# Changes to a nanobody against a putative quinol monooxygenase from Shimia

The nanobody covers a largely helical surface of a putative quinol monooxygenase from Shimia, where exposed aromatic and aliphatic side chains lie among polar ones, and it reaches onto a neighbouring strand.

Target: MRETVVVSFSTDERDADHVASALKTLAARARNMPGCVSYAATTVEDDPSEFHIRQKWDNATSWTEYLNSEAHFDFQIAVFGMLSDLTISKQAPLRSSRTLCLALAS

Starting nanobody: QVQLQESGGGLVQAGGSLRLSCAVSGIDFELIMDYWYRQAPGKQRELVAIIGINGRTGYADSAKGRFTISRDNTKNTVYLQMDNLKPEDTAVYYCNAIKDSNQYWGQGTQVTVSS

In silico complex, binder last:
């Protein structure tokens, strides 16, 4: 099943440009990884120090491989200690009750 | 269920050493990145060390050259070797892991460094 994941965090204003640059590099690398359907990094309008990363992966295995990748590790090193208020949310599309029941039964 | 248990803290004189352990259970054989944080009274929790599945490591500037993070995948345990300890290293140390979009924390182990 495809995984839709939203990651959010804040930075100190002094770190925002550095983090944005590192995130552009991560996004480019992530888009080229097996199983990446989409990867979009944005800031909140009028708040360039608050970041949102919307990702879609073919399956949970592809997302796990990304999390454990050198691309993801390199990003964490590049922004070490600069992130606050980190959240990770798995998202699901709205589904009809009949469709959901059939998926659970299989 | 995910469980993290820290151990190895205690009272030590400045210049001494401690080895912290974090036993992790409830997570599949998938290797995950592991983290050590610390929090001194009245301060914000700070990231101290990170270890990736390939054994690559990263450290806060305050820990470089003195602390070593490692892992033993056969015991599902992460270690923090702390050498040349200083009074400013006094804090509660926490290990951290992420599963299913939730962060999991141990209860922490107190490290106290006296002069």

All structures and binding changes described here are computed, and none has been checked by measurement. Numbering is sequential along each chain and follows no antibody scheme. Every change is made in the binder, and each mutant is built on and compared with the reference, the best design so far.

## Met33Leu and Gly58Ile

Met33Leu with Gly58Ile gives a poorer predicted binder. In CDR2, Ile58 packs against target Phe73, Gln76, Ile77 and Phe80, but in CDR1, Leu33 gives up methionine's contact with Phe73. The backbone hydrogen bond from binder Leu31 to target Asn68 also goes, and these losses may outweigh the new packing.

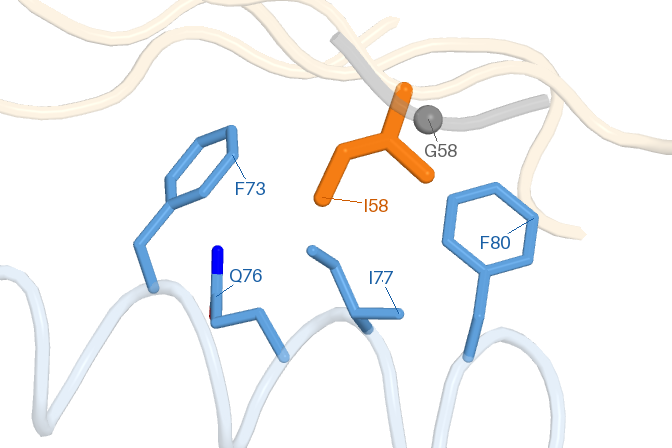
Gly58Ile beside target Phe73, Gln76, Ile77 and Phe80, with the old side chain gray, the new one orange and target residues blue. Dashes in these pictures mark polar contacts in a single prediction; some don't hold up in repeat predictions, and the text doesn't count them.

## Tyr35Gln, Tyr59Trp and Ser101Thr

Tyr35Gln, Tyr59Trp and Ser101Thr come out far behind in the prediction, with no reliable binding geometry. In the reference, Tyr35 hydrogen-bonds to and lies against target Gln76, Tyr59 grazes target Phe80, and Ser101 rests on target Lys90. Removing the Tyr35 ring could matter, but the changes cannot be separated.

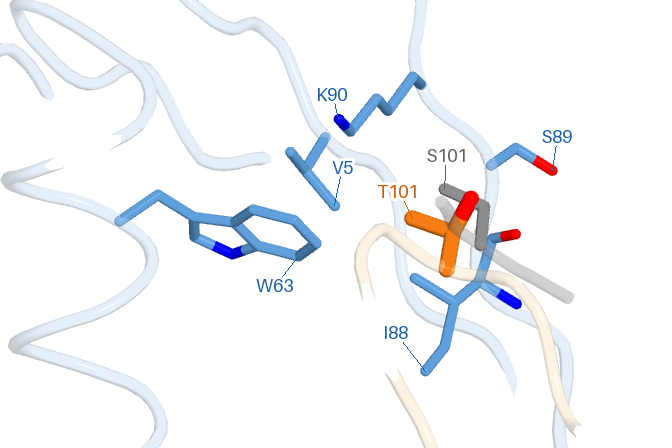
Ser101Thr with target Val5, Trp63, Ile88, Ser89 and Lys90.

## Glu30Asp and Gly52Thr

The mutant with Glu30Asp and Gly52Thr is a poorer predicted binder. Neither acid at position 30 holds a steady contact. Thr52 in CDR2 packs on target Phe73, which glycine only brushed, but binder Met33 leaves that ring and binder Leu31 loses its bond to target Asn68, suggesting an unfavorable trade.

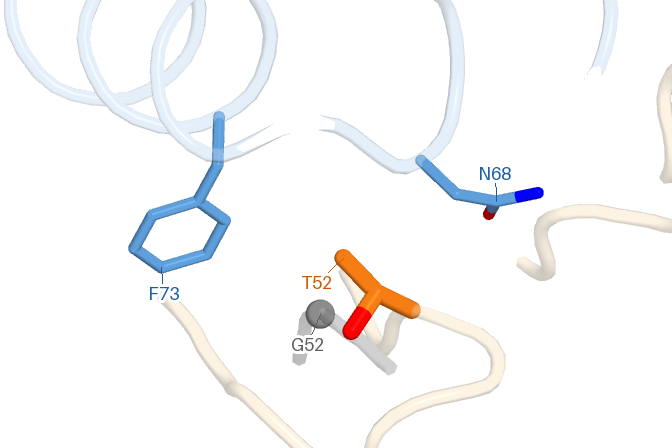
Gly52Thr with target Asn68 and Phe73.

## Gly52Glu, Gly58Pro and Tyr59Phe

Together, Gly52Glu, Gly58Pro and Tyr59Phe fall far behind in the prediction, and the complex cannot be modelled with confidence. The original CDR2 residues lightly touch a greasy patch formed by target Phe73, Ile77 and Phe80. A charge beside that patch, or a proline constraining the backbone, may be poorly tolerated.

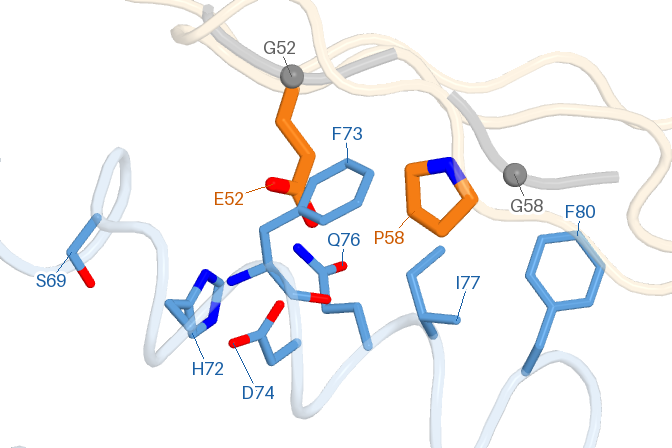
Gly58Pro and Gly52Glu near target Phe73, Gln76, Ile77 and Phe80.

## Gly52Thr and Ser101Phe

Pairing Gly52Thr with Ser101Phe yields a much better predicted binder, which becomes the reference. Where serine rested only on target Lys90, Phe101 in CDR3 also reaches target Glu3, Val5, Ala60 and Trp63, apparently burying its ring between strands and helix. Thr52 again meets target Phe73, with the same CDR1 losses as before. That points to Phe101 as the likelier source of the gain, though it is not tested alone.

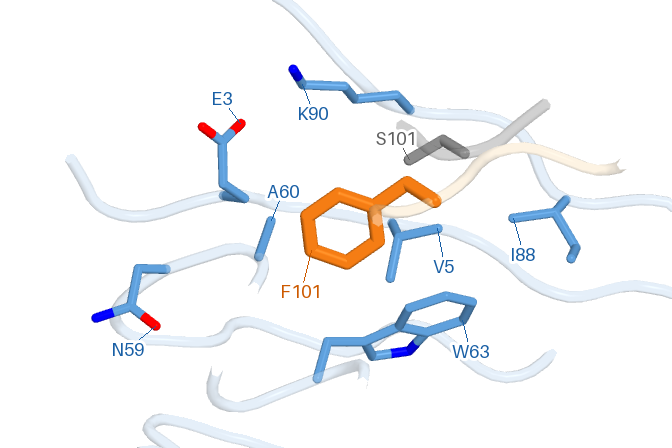
Ser101Phe among target Glu3, Val5, Ala60, Trp63 and Lys90.

## Ile53Leu and Phe101Gly

Ile53Leu plus Phe101Gly makes a much poorer predicted binder. Gly101 scarcely touches target Trp63 and Lys90, vacating the space the ring filled, and binder Ile98 comes away from target Ile88. Leu53 still lies against target Asn68 but lacks isoleucine's backbone hydrogen bond to it. Both CDR2 and CDR3 thus seem to lose grip.

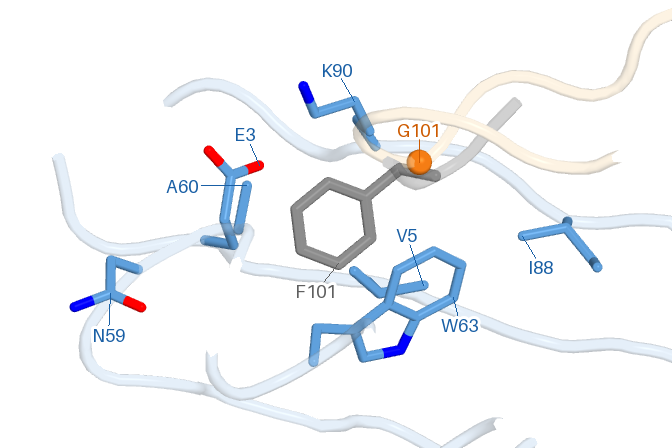
Phe101Gly among target Glu3, Val5, Ala60, Trp63 and Lys90.

## Tyr59Val and Lys99Ser

With Tyr59Val and Lys99Ser, the mutant comes out ahead in the prediction, and both changes are kept. Neither position makes more than glancing contact before or after. The effect may be indirect, since binder Asn54 and Arg56 gain hydrogen bonds to target Asn68.

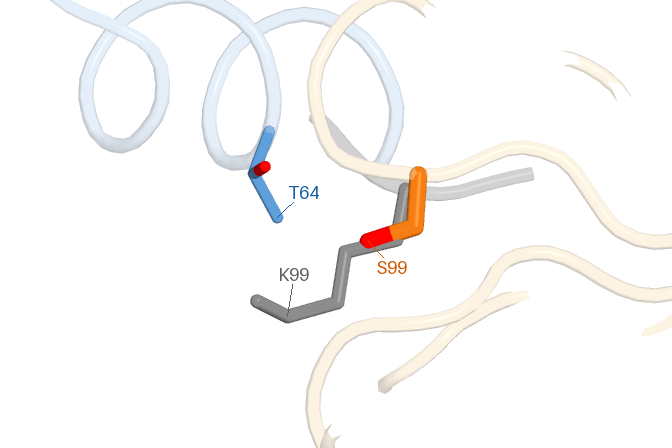
Lys99Ser near target Thr64.

## Arg56Glu, Asp100Glu and Phe101Leu

Arg56Glu, Asp100Glu and Phe101Leu produce a far poorer predicted binder whose placement is uncertain. Arg56 had bonded to the backbone of target Asn68 and packed on target Phe73, whereas Asp100 was peripheral. Glutamate at 56 may be repelled by target Glu70 and Asp74, and leucine may fill the Phe101 site incompletely.

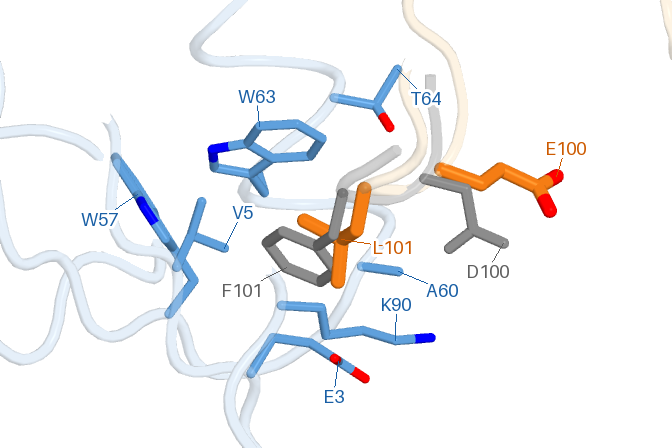
Phe101Leu and Asp100Glu near target Val5, Trp57, Ala60, Trp63 and Lys90.

## Asn54Thr, Arg56Trp and Thr57Trp

Asn54Thr, Arg56Trp and Thr57Trp leave predicted binding about level, and the reference stands. Positions 54 and 56 lose their hydrogen bonds to target Asn68, while position 57 remains marginal. In apparent compensation, Trp56 spreads over target Ser69, Glu70 and Phe73, and the backbone of binder Ile32 bonds to Asn68.

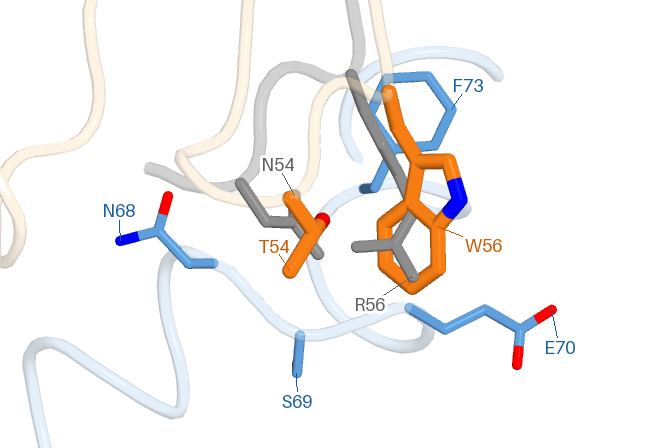
Arg56Trp and Asn54Thr with target Asn68, Ser69, Glu70 and Phe73.

## Gly58Ser and Asp100Glu

Gly58Ser with Asp100Glu is roughly tied with the reference in the prediction and is not kept. Ser58 settles against target Phe80 and Glu100 against target Ala60, both previously just grazed. These polar side chains probably bury too little nonpolar surface to matter.

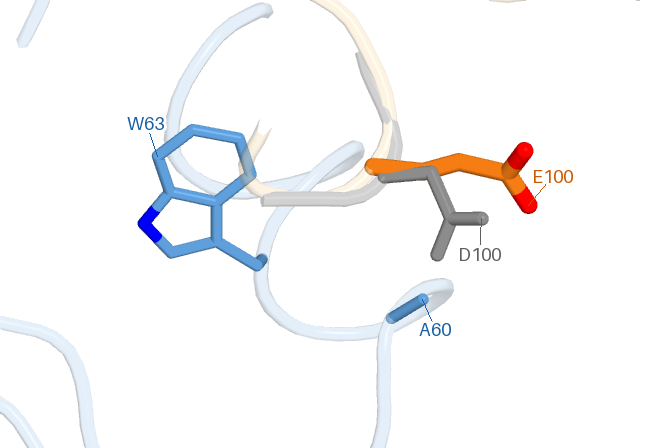
Asp100Glu near target Ala60 and Trp63.

## Thr52Ile and Val59Pro

Thr52Ile and Val59Pro put the mutant far behind in the prediction. Ile52 adds target Asn68 to its contact with Phe73, and Pro59 packs on target Phe80. However, binder Asn54 and Arg56 lose their hydrogen bonds to Asn68, with Arg56 now forming salt bridges to target Glu70 and Asp74. The extra bulk or the proline may displace CDR2.

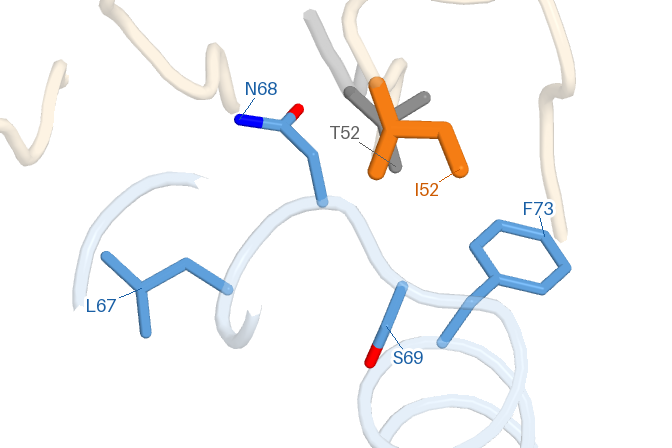
Thr52Ile with target Leu67, Asn68, Ser69 and Phe73.

## Val59Trp and Phe101Ile

The Val59Trp, Phe101Ile mutant is a much poorer predicted binder and finds no dependable position on the target. Branched isoleucine may be unable to copy the flat ring's fit against target Val5, Trp57 and Trp63. Tryptophan also adds considerable bulk where valine only skimmed target Phe80.

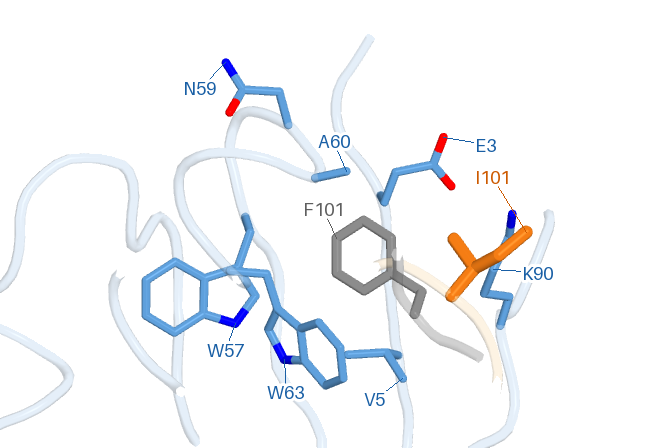
Phe101Ile among target Glu3, Val5, Trp57, Trp63 and Lys90.

## Tyr35Glu and Arg56Gln

Tyr35Glu combined with Arg56Gln comes out behind in the prediction. Glu35 preserves the hydrogen bond to target Gln76 but not the ring's packing. Gln56 stays on target Phe73, yet both it and binder Asn54 lose their bonds to target Asn68. Binder Gln103 also releases the backbone of target Leu86, so weaker polar anchoring is a plausible cause.

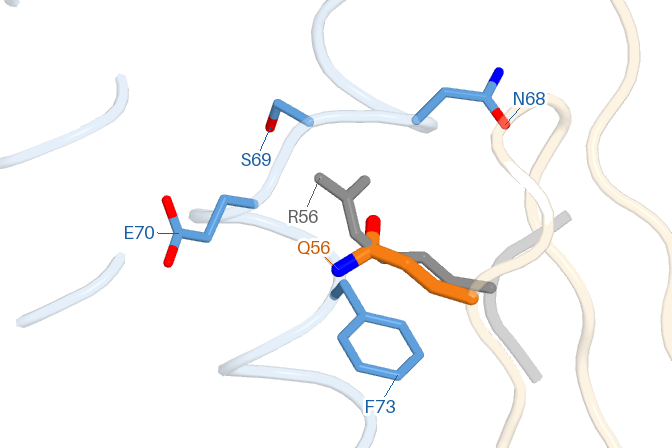
Arg56Gln with target Asn68, Ser69, Glu70 and Phe73.

## Phe29Gly, Ile53Leu and Asn102Gly

A far poorer predicted binder results from Phe29Gly, Ile53Leu and Asn102Gly. The contacts explain little: Leu53 retains its bond and packing at target Asn68, Phe29 had no steady target contact, and Asn102 had only light ones. The new glycines may loosen CDR1 and CDR3.

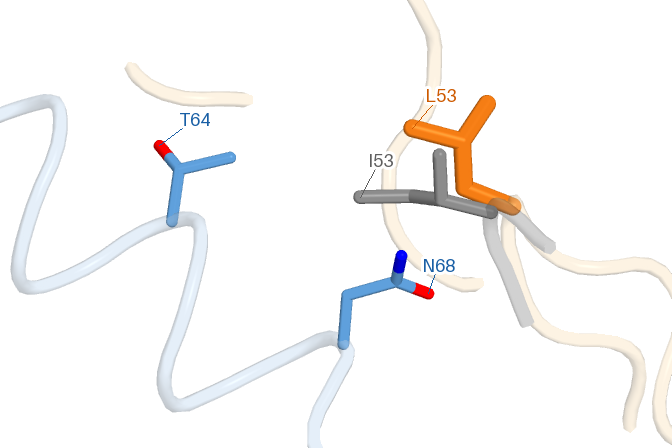
Ile53Leu with target Thr64 and Asn68.

## Ile53Leu and Phe101Gly

Applied to the current reference, Ile53Leu and Phe101Gly again come out far behind in the prediction, this time without a credible binding arrangement. Ile53 had held target Asn68, and Phe101 had filled the site around target Trp63. Losing the ring is a likely cause, although Leu53 may contribute.

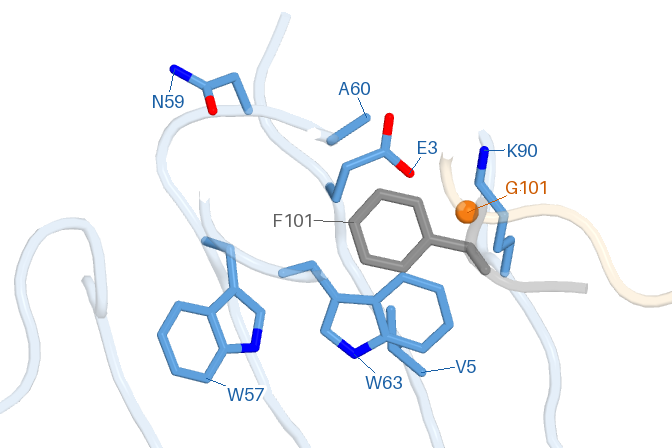
Phe101Gly among target Glu3, Val5, Trp57, Trp63 and Lys90.

## Asn54Gly, Gly58Ile and Ile98Val

Asn54Gly, Gly58Ile and Ile98Val give a better predicted binder, and all are carried forward. Gly54 keeps the backbone bond to target Asn68, although binder Ile53 loses its own. Val98 preserves packing on target Trp63 and Ile88. Ile58 covers target Phe73, Gln76, Ile77 and Phe80, a plausible hydrophobic gain. It made the same contacts in the earlier Met33Leu mutant, which fell behind, so any benefit seems to depend on context.

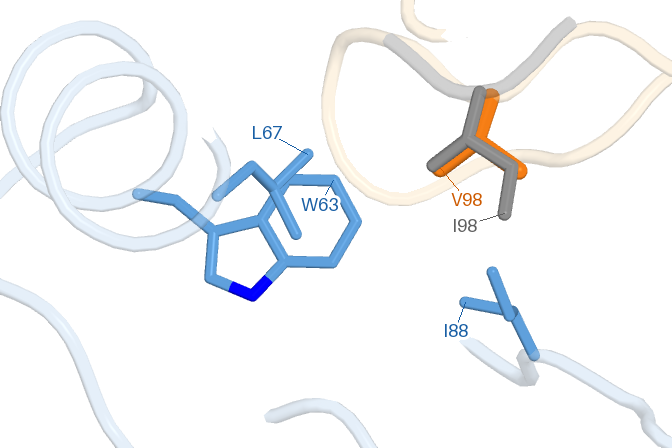
Ile98Val with target Trp63, Leu67 and Ile88.

## Arg56Tyr, Val59Ala and Val98Ile

Arg56Tyr, Val59Ala and Val98Ile make the mutant a much poorer predicted binder. Tyr56 packs on target Phe73 but replaces neither arginine's hydrogen bond to target Asn68 nor its salt bridge to target Glu70. Binder Tyr35 also loses its bond to target Gln76. Contacts at 59 and 98 are unchanged, so the uncompensated polar losses are the more likely explanation.

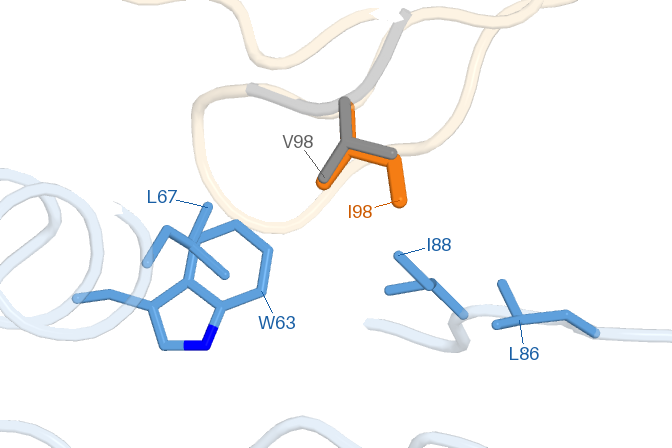
Val98Ile with target Trp63, Leu67, Leu86 and Ile88.

## The best design and what the target favors

The best design carries Gly52Thr, Asn54Gly, Gly58Ile, Tyr59Val, Ile98Val, Lys99Ser and Ser101Phe. It is a far better predicted binder than the starting nanobody, with a confidently modelled interface.

Final nanobody: QVQLQESGGGLVQAGGSLRLSCAVSGIDFELIMDYWYRQAPGKQRELVAIITIGGRTIVADSAKGRFTISRDNTKNTVYLQMDNLKPEDTAVYYCNAVSDFNQYWGQGTQVTVSS

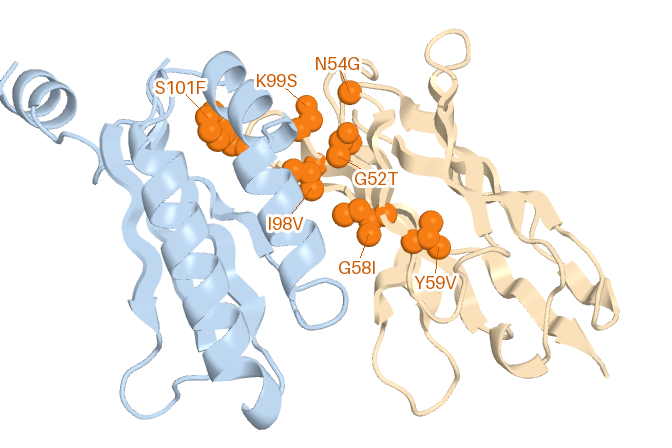
The final complex, with the target pale blue, the binder pale orange and the side chains that differ from the start as orange spheres.

The predictions favor hydrophobic contact at both ends of this surface. At one end, phenylalanine at binder position 101 sits among target Val5, Trp57, Trp63 and Lys90, supported by valine or isoleucine at 98 against target Trp63 and Ile88. At the other, binder Leu47, Ile50, Thr52 and Ile58 cover the patch around target Phe73 and Phe80.

Between them, the predictions favor hydrogen bonds from CDR2 to target Asn68 and from binder Tyr35 to target Gln76. Arginine at binder position 56 suits this region by combining a hydrogen bond, a salt bridge to target Glu70 and packing on Phe73, although a mutant with tryptophan there holds level.

The predictions disfavor mutants that replace binder Phe101 with glycine or an aliphatic residue, remove Tyr35, put leucine at 53, or introduce proline or glutamate into CDR2. Because every mutant combines changes, these preferences for single positions remain inferences.